# A nanobody against a Corynebacterium phosphoribosyltransferase domain

The starting design was a 122-residue nanobody set against a phosphoribosyltransferase domain-containing protein from Corynebacterium. Its structures and all effects on binding came from a structure prediction model and are presumably fair guesses, but none was measured. Both chains are numbered sequentially, with no antibody numbering scheme.

Target: MHDPRVAPVAVIPAPTRRASARQREGDVVARMAHEAVAVWPNARVFSVSWLDDRAPDSVGLNKHQRRLNVARHLRIDPVTVLAVRQYVRPEGSVVIIDDVCTTGATVGQLSLALRGQGVHVAAVLTLAGV

Starting nanobody: QVQLAESGGGLVQAGGSLRLSCAASGRTDSLLAMGWFRQAPGKERDFVAGILILDGSTYYADSVKGRFTITRDNYKNTLYLQMDSLKPEDTAVYYCKGYDPSYLDPDKAQVWGQGTLVTVSS

Predicted structure:
């Protein structure tokens, strides 16, 4: 039972490469999001995105090149985004959780893609430095 | 957990029509969204159409707008895809998807059917 005065929160983990998903422990952001929502009233995790397998390694890319790389390879699941919209209606919030605050390219492109599908991101939470 | 089963695929000539069905069974009352995806040989799985369960709002890929219609029968817990004016490019395995946020594990929250083959001949 949850307190109806607590507004819903949709927690969206920032995407990882699918090659990392082959390792059981490779999607740390999704696992941390899972653990966080277990203690939050009315919070649920929505994995709406991934970077496809053709995304090159970001090592050596400058900030602009990283934005282009993410934009070209970011994939969004529209059915899961629809679920986010329904879950937070009318007064809930959408939060992105990310592992490390590096360049912000992934979170930035994810936020833009969500906005294009009618989802406003209220906050970005970074797990690094905790 | 929800189980999804697609049916209605088959062989049809270009310009023809098919209706796909996706029967949902199990715990269906917490589904928030459903939709259709398709995968042509050698290609990635692509979004086709989606529907919000509570208000019936629909969303379509540009390639199918005006030709495909997604609907849902709440009493039968069945999702439909009416496909009209079919083209050879529509040939693919079509997959039904549902989302149930009552599961904390997102891998369990996402449910896929087994797929149904649609072949459009010229």
């Amino acid at each position: 039972m949850h307190d109806p005065r607590v507004a819903p929160v949709a927690v969206i983990p920032a995407p990882t490469r699918r090659a990392s998903a082959r390792q059981r422990e490779g999607d740390v952001v999704a696992r941390m999001a899972h653990e966080a929502v277990a203690v939050w009233p009315n919070a649920r995790v929505f994995s709406v995105s991934w970077l496809d397998d053709r995304a090159p390694d970001s090592v050596g890319l400058n900030k602009h090149q990283r934005r282009l790389n993410v934009a070209r390879h970011l994939r969004i699941d529209p059915v899961t985004v629809l679920a986010v919209r329904q879950y937070v209606r009318p007064e809930g919030s959408v939060v992105i959780i990310d592992d490390v605050c590096t360049t912000g390219a992934t979170v930035g492109q994810l936020s833009l893609a969500l906005r294009g599908q009618g989802v406003h991101v209220a906050a970005v939470l970074t797990l690094a430095g905790v | 957990q929800v189980q999804l089963a697609e049916s209605g695929g088959g062989l049809v000539q270009a310009g023809g029509s098919l209706r796909l069905s996706c029967a949902a069974s199990g715990r269906t009352d917490s589904l928030l969204a459903m939709g259709w995806f398709r995968q042509a040989p050698g290609k990635e799985r692509d979004f086709v159409a989606g529907i919000l369960i509570l208000d019936g709002s629909t969303y379509y890929a540009d390639s199918v707008k005006g030709r495909f219609t997604i609907t849902r029968d709440n009493y039968k817990n069945t999702l439909y895809l009416q496909m009209d004016s079919l083209k050879p490019e529509d040939t693919a395995v079509y997959y039904c998807k549902g989302y149930d946020p009552s599961y904390l594990d997102p891998d369990k929250a996402q449910v896929w059917g087994q797929g149904t083959l649609v072949t459009v001949s010229s």

The nanobody lay along the target helix running from P78 to Y87. Its framework residues F37 and F47 covered P78 and V79, while CDR1 and CDR2 met the helix from L82 onward. CDR3 reached across the target's R44–F46 strand to H34 on another helix. Salt bridges joined the binder's K97 to D77, D55 to R89, and both E44 and D46 to R75.

Each variant was compared with the baseline, the best design up to that point.

## L52I

The CDR2 mutation L52I was predicted to stabilize the complex. Leucine had rested against the target's L82, and isoleucine kept that contact while adding Q86. Branching closer to the backbone probably let a side chain of equal size fit the helix better. This variant became the baseline.

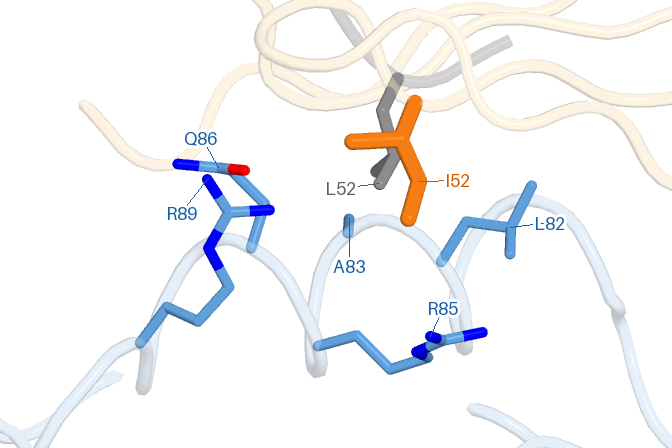
L52I beside target L82, Q86 and R89, with the old side chain gray, the new one orange and target residues blue. Here and below, any dashes link polar atoms that lie close in one sampled model; the description keeps to bonds found in a majority of the models.

## G35L

G35L, in CDR1, was predicted to destabilize the complex severely. The glycine had only grazed the target's V79, and with leucine the model could not place the nanobody reliably. What looked like a gap to fill may have been clearance that the helix needed.

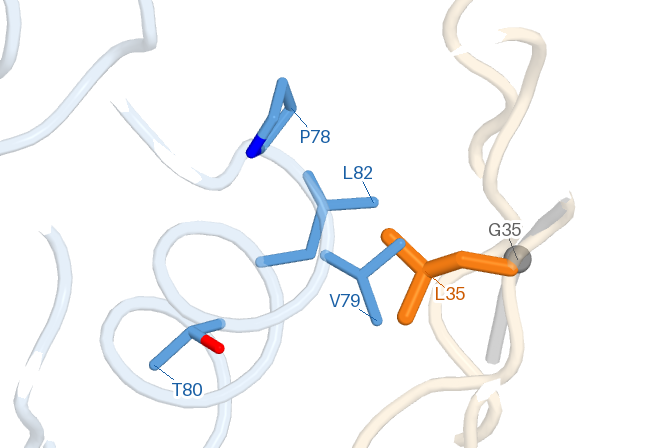
G35L, overlaid on the baseline pose, near target P78, V79, T80 and L82.

## G50I

A large predicted destabilization followed G50I in CDR2. Glycine had lain just within reach of the target's L82, whereas isoleucine yielded no dependable binding arrangement. Its bulk plausibly crowded either the helix or neighboring binder side chains.

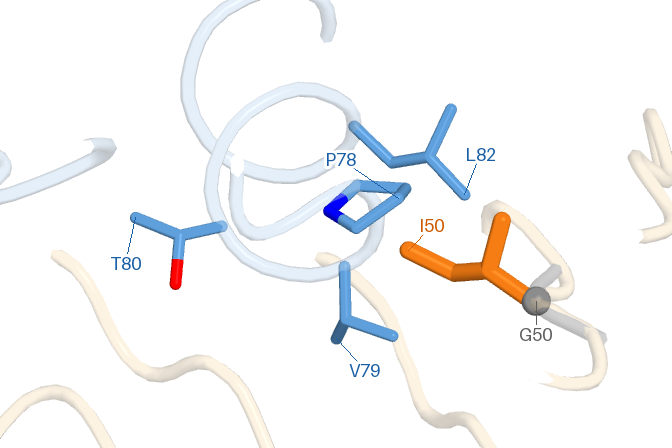
G50I, overlaid on the baseline pose, near target P78, V79, T80 and L82.

## Y99F

Y99F, in CDR3, was predicted to stabilize the complex. Tyrosine had sat against the target's F46, T80 and A83 and hydrogen-bonded to the backbone of V45. Phenylalanine gave up the bond but retained the packing, suggesting that the ring mattered more than the hydroxyl in this largely nonpolar site. Two starting contacts with the target's H34 also returned, a backbone hydrogen bond from L104 and packing by P106. The mutation joined L52I in the baseline.

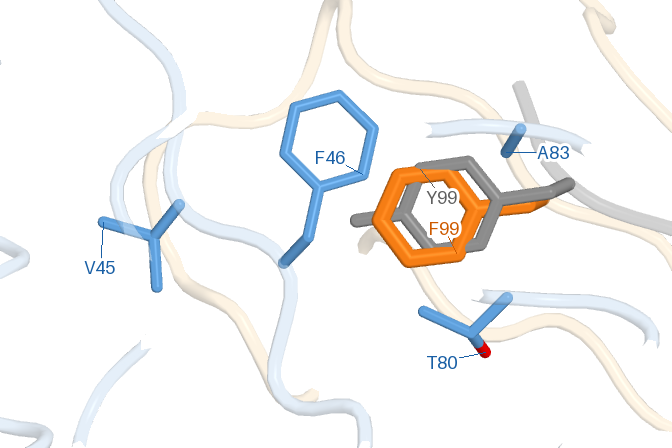
Y99F among target V45, F46, T80 and A83.

## P106L

With P106L in CDR3, the complex was predicted to be far less stable. Proline had nestled against the target's H34 and V45, and the leucine variant had no trustworthy placement. Leucine is larger and lacks proline's restraint on the backbone, so either the fit or the loop's shape could have suffered.

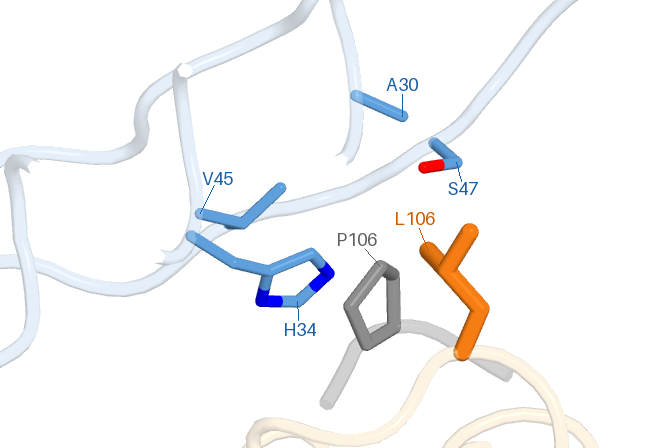
P106L near target A30, H34, V45 and S47.

## L104Y

L104Y, also in CDR3, left predicted stability about the same. Tyrosine preserved leucine's backbone hydrogen bond to the target's H34 and its packing on R44, and added a contact with V37 and a hydrogen bond to R44. These extra contacts brought no evident gain, and the baseline kept leucine.

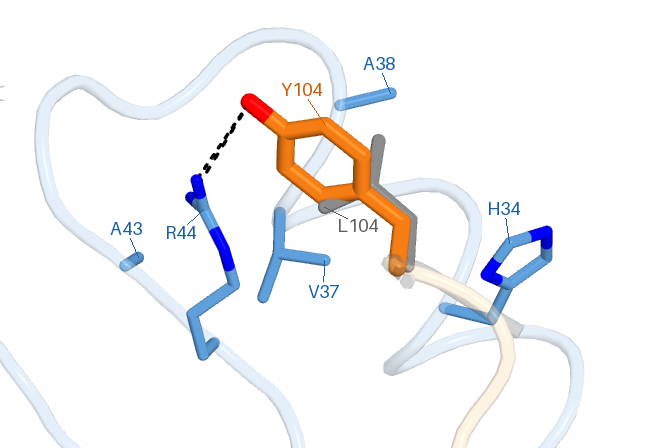
L104Y near target H34, V37 and R44.

## G35M

G35M was predicted to destabilize the complex greatly. In place of glycine's faint contact with the target's V79, methionine left the docking uncertain. It is unbranched and more flexible than leucine, so the difficulty probably lay in volume more than shape.

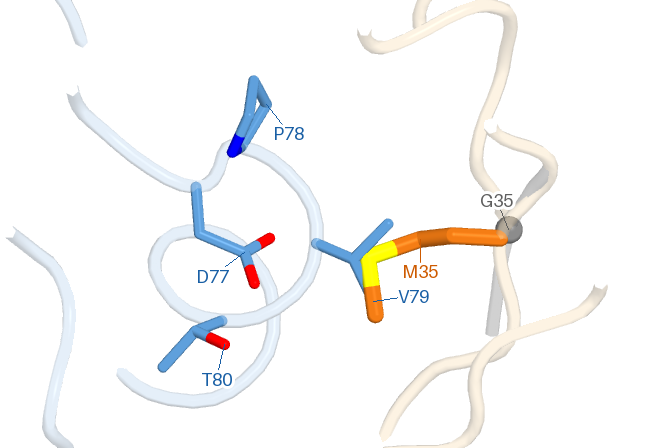
G35M, overlaid on the baseline pose, near target D77, P78, V79 and T80.

## Q110M

Predicted stability fell sharply with Q110M in CDR3. Glutamine had merely brushed the target's S47, D77 and T80, yet methionine gave no reliable model of the complex. These polar neighbors may prefer an amide, but such slight contacts did not explain so large an effect.

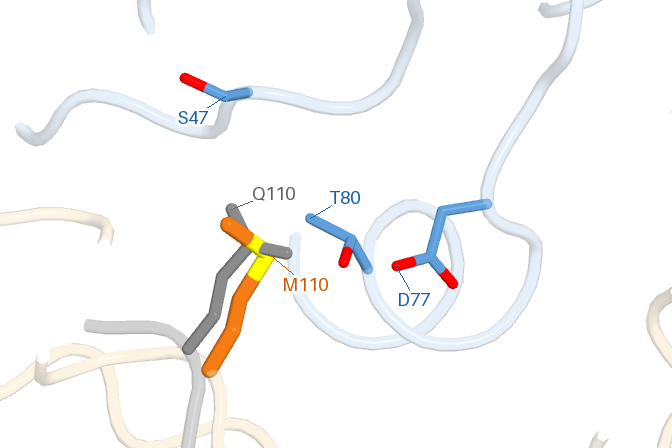
Q110M near target S47, D77 and T80.

## G35F

The mutation G35F was predicted to be strongly destabilizing. With a rigid ring where glycine had skimmed the target's V79, no convincing pose emerged. Branched, flexible and aromatic replacements had now fared alike, consistent with too little room for a large side chain.

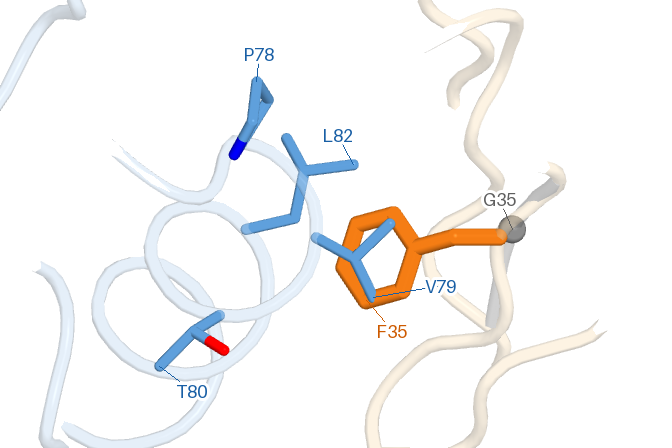
G35F, overlaid on the baseline pose, near target P78, V79, T80 and L82.

## F99K

F99K was predicted to cost the complex much of its stability. Phenylalanine had packed among the target's F46, T80 and A83, and with lysine the nanobody's position became doubtful. A site that accepted both aromatic residues probably suited neither a slender chain nor a charge shielded from water.

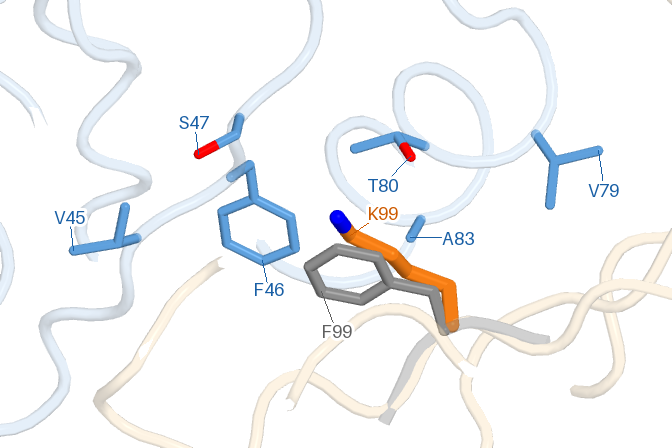
F99K, overlaid on the baseline pose, near target V45, F46, T80 and A83.

## D107Y

In CDR3, D107Y was predicted to stabilize the complex. Aspartate had made no lasting contact with the target, whereas tyrosine lay against R24 and D27 and hydrogen-bonded to D27. The binder's D105 also gained a salt bridge with R24. Tyrosine's flat ring and hydroxyl suit such a charged patch, and removing a negative charge near D27 may have helped. The baseline now carried L52I, Y99F and D107Y.

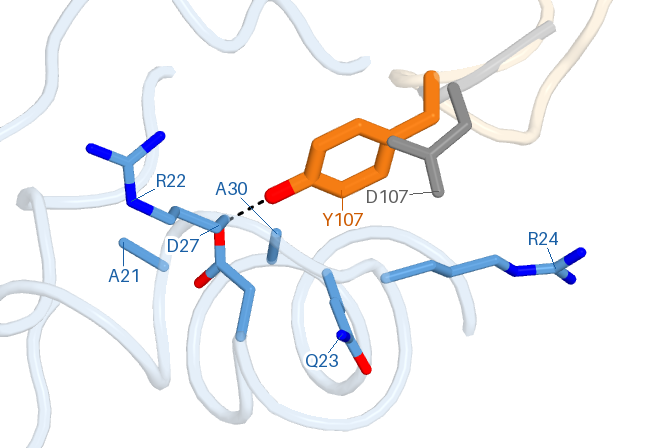
D107Y near target A21, Q23, R24 and D27.

## L32P

The CDR1 mutation L32P was predicted to destabilize the complex. In the baseline, leucine touched the target's F46, A83, Q86 and Y87, but proline reached only A83 and Q86. Its compact ring was apparently too short to meet the aromatic residues.

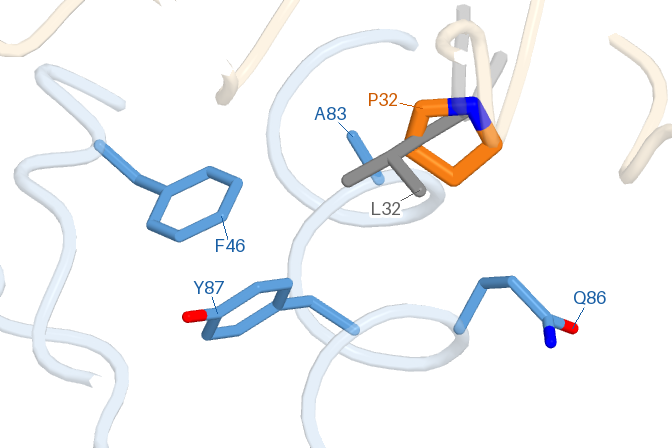
L32P near target F46, A83, Q86 and Y87.

## L32F

L32F lowered the predicted stability of the complex. Phenylalanine retained the target's A83, Q86 and Y87 but lost F46, and new contacts from the binder's A33 to V79 and P101 to F46 did not compensate. Since both replacements at this position lost F46, leucine's advantage may have been a shape that bridged helix and strand.

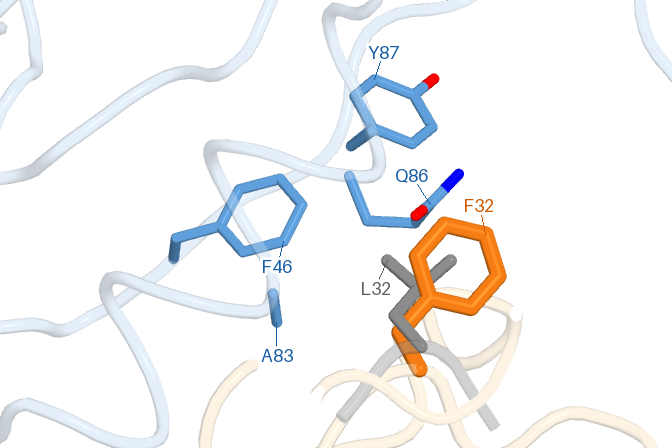
L32F near target F46, A83, Q86 and Y87.

## L54R

L54R, in CDR2, made no appreciable difference to predicted stability. Arginine leaned on the target's Q86 as leucine had, but brought a positive charge close to R89. Farther away, D105 and Y107 of the binder lost their contacts with R24. The contacts did not explain why these drawbacks were tolerated, and leucine was retained.

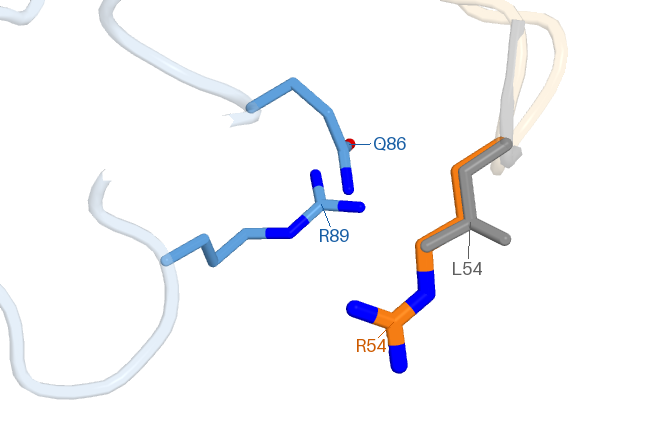
L54R beside target Q86 and R89.

## Y103Q

The complex was predicted to be about equally stable with Y103Q in CDR3. Neither tyrosine nor glutamine touched the target consistently, which probably accounted for the indifference. The baseline was unchanged.

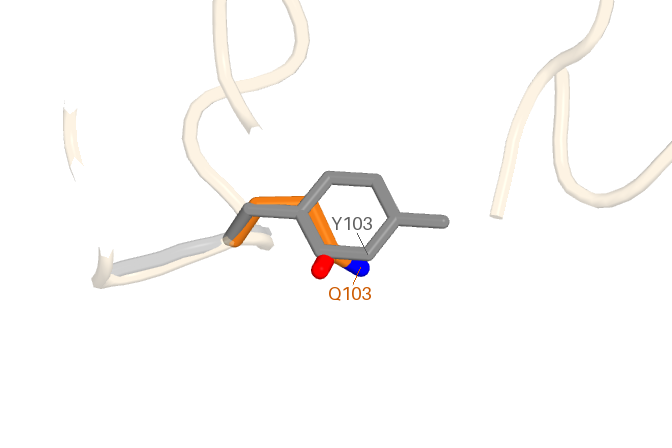
Y103Q, with no target residue near enough to be drawn.

## P101G

P101G, in CDR3, was predicted to be roughly neutral. Proline had packed against the target's R44 and made a backbone hydrogen bond to it, while glycine held no persistent contact. Elsewhere, the binder's L32 lost F46 and Y87, and K97 lost its hydrogen bond to T80. Meanwhile I52 gained the target's R85, and Y59 gained P78 and Q117. These shifts may have offset one another, and the mutation was not carried forward.

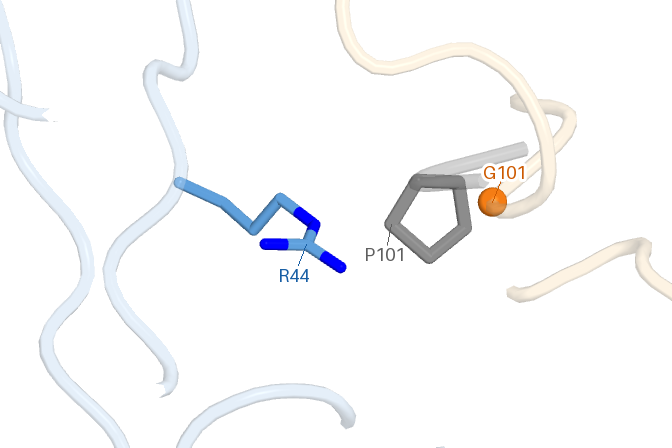
P101G beside target R44.

## The resulting design

The best design combined L52I, Y99F and D107Y. It was predicted to form a much more stable complex than the starting nanobody, although confidence in the modelled interface was only moderate.

Final nanobody: QVQLAESGGGLVQAGGSLRLSCAASGRTDSLLAMGWFRQAPGKERDFVAGIIILDGSTYYADSVKGRFTITRDNYKNTLYLQMDSLKPEDTAVYYCKGFDPSYLDPYKAQVWGQGTLVTVSS

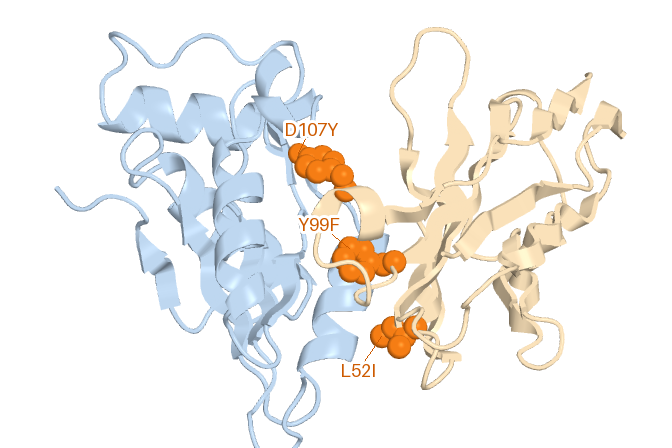
The whole final complex, with the target pale blue, the binder pale orange and the side chains changed from the start as orange spheres.

## What the target asks of a binder

The predictions favored closely fitting nonpolar side chains along the target's P78–Y87 helix and neighboring strand. Isoleucine suited binder position 52 against L82 and Q86, leucine suited position 32 between F46 and Y87, and phenylalanine suited position 99 against F46, T80 and A83. The binder's F37 and F47 covered P78 and V79, and salt bridges ran from K97 to D77 and D55 to R89, though none of these residues was varied.

Further along CDR3, the predictions favored proline at 106 against the target's H34 and V45, and tyrosine at 107 against R24 and D27, with the binder's D105 pairing with R24. Binder positions 54, 101, 103 and 104 each tolerated the one replacement tried.

The predictions argued against bulk in place of the binder's G35 or G50, lysine at 99, proline or phenylalanine at 32, leucine at 106 and methionine in place of Q110. A residue that scarcely touched the target was not necessarily free to change.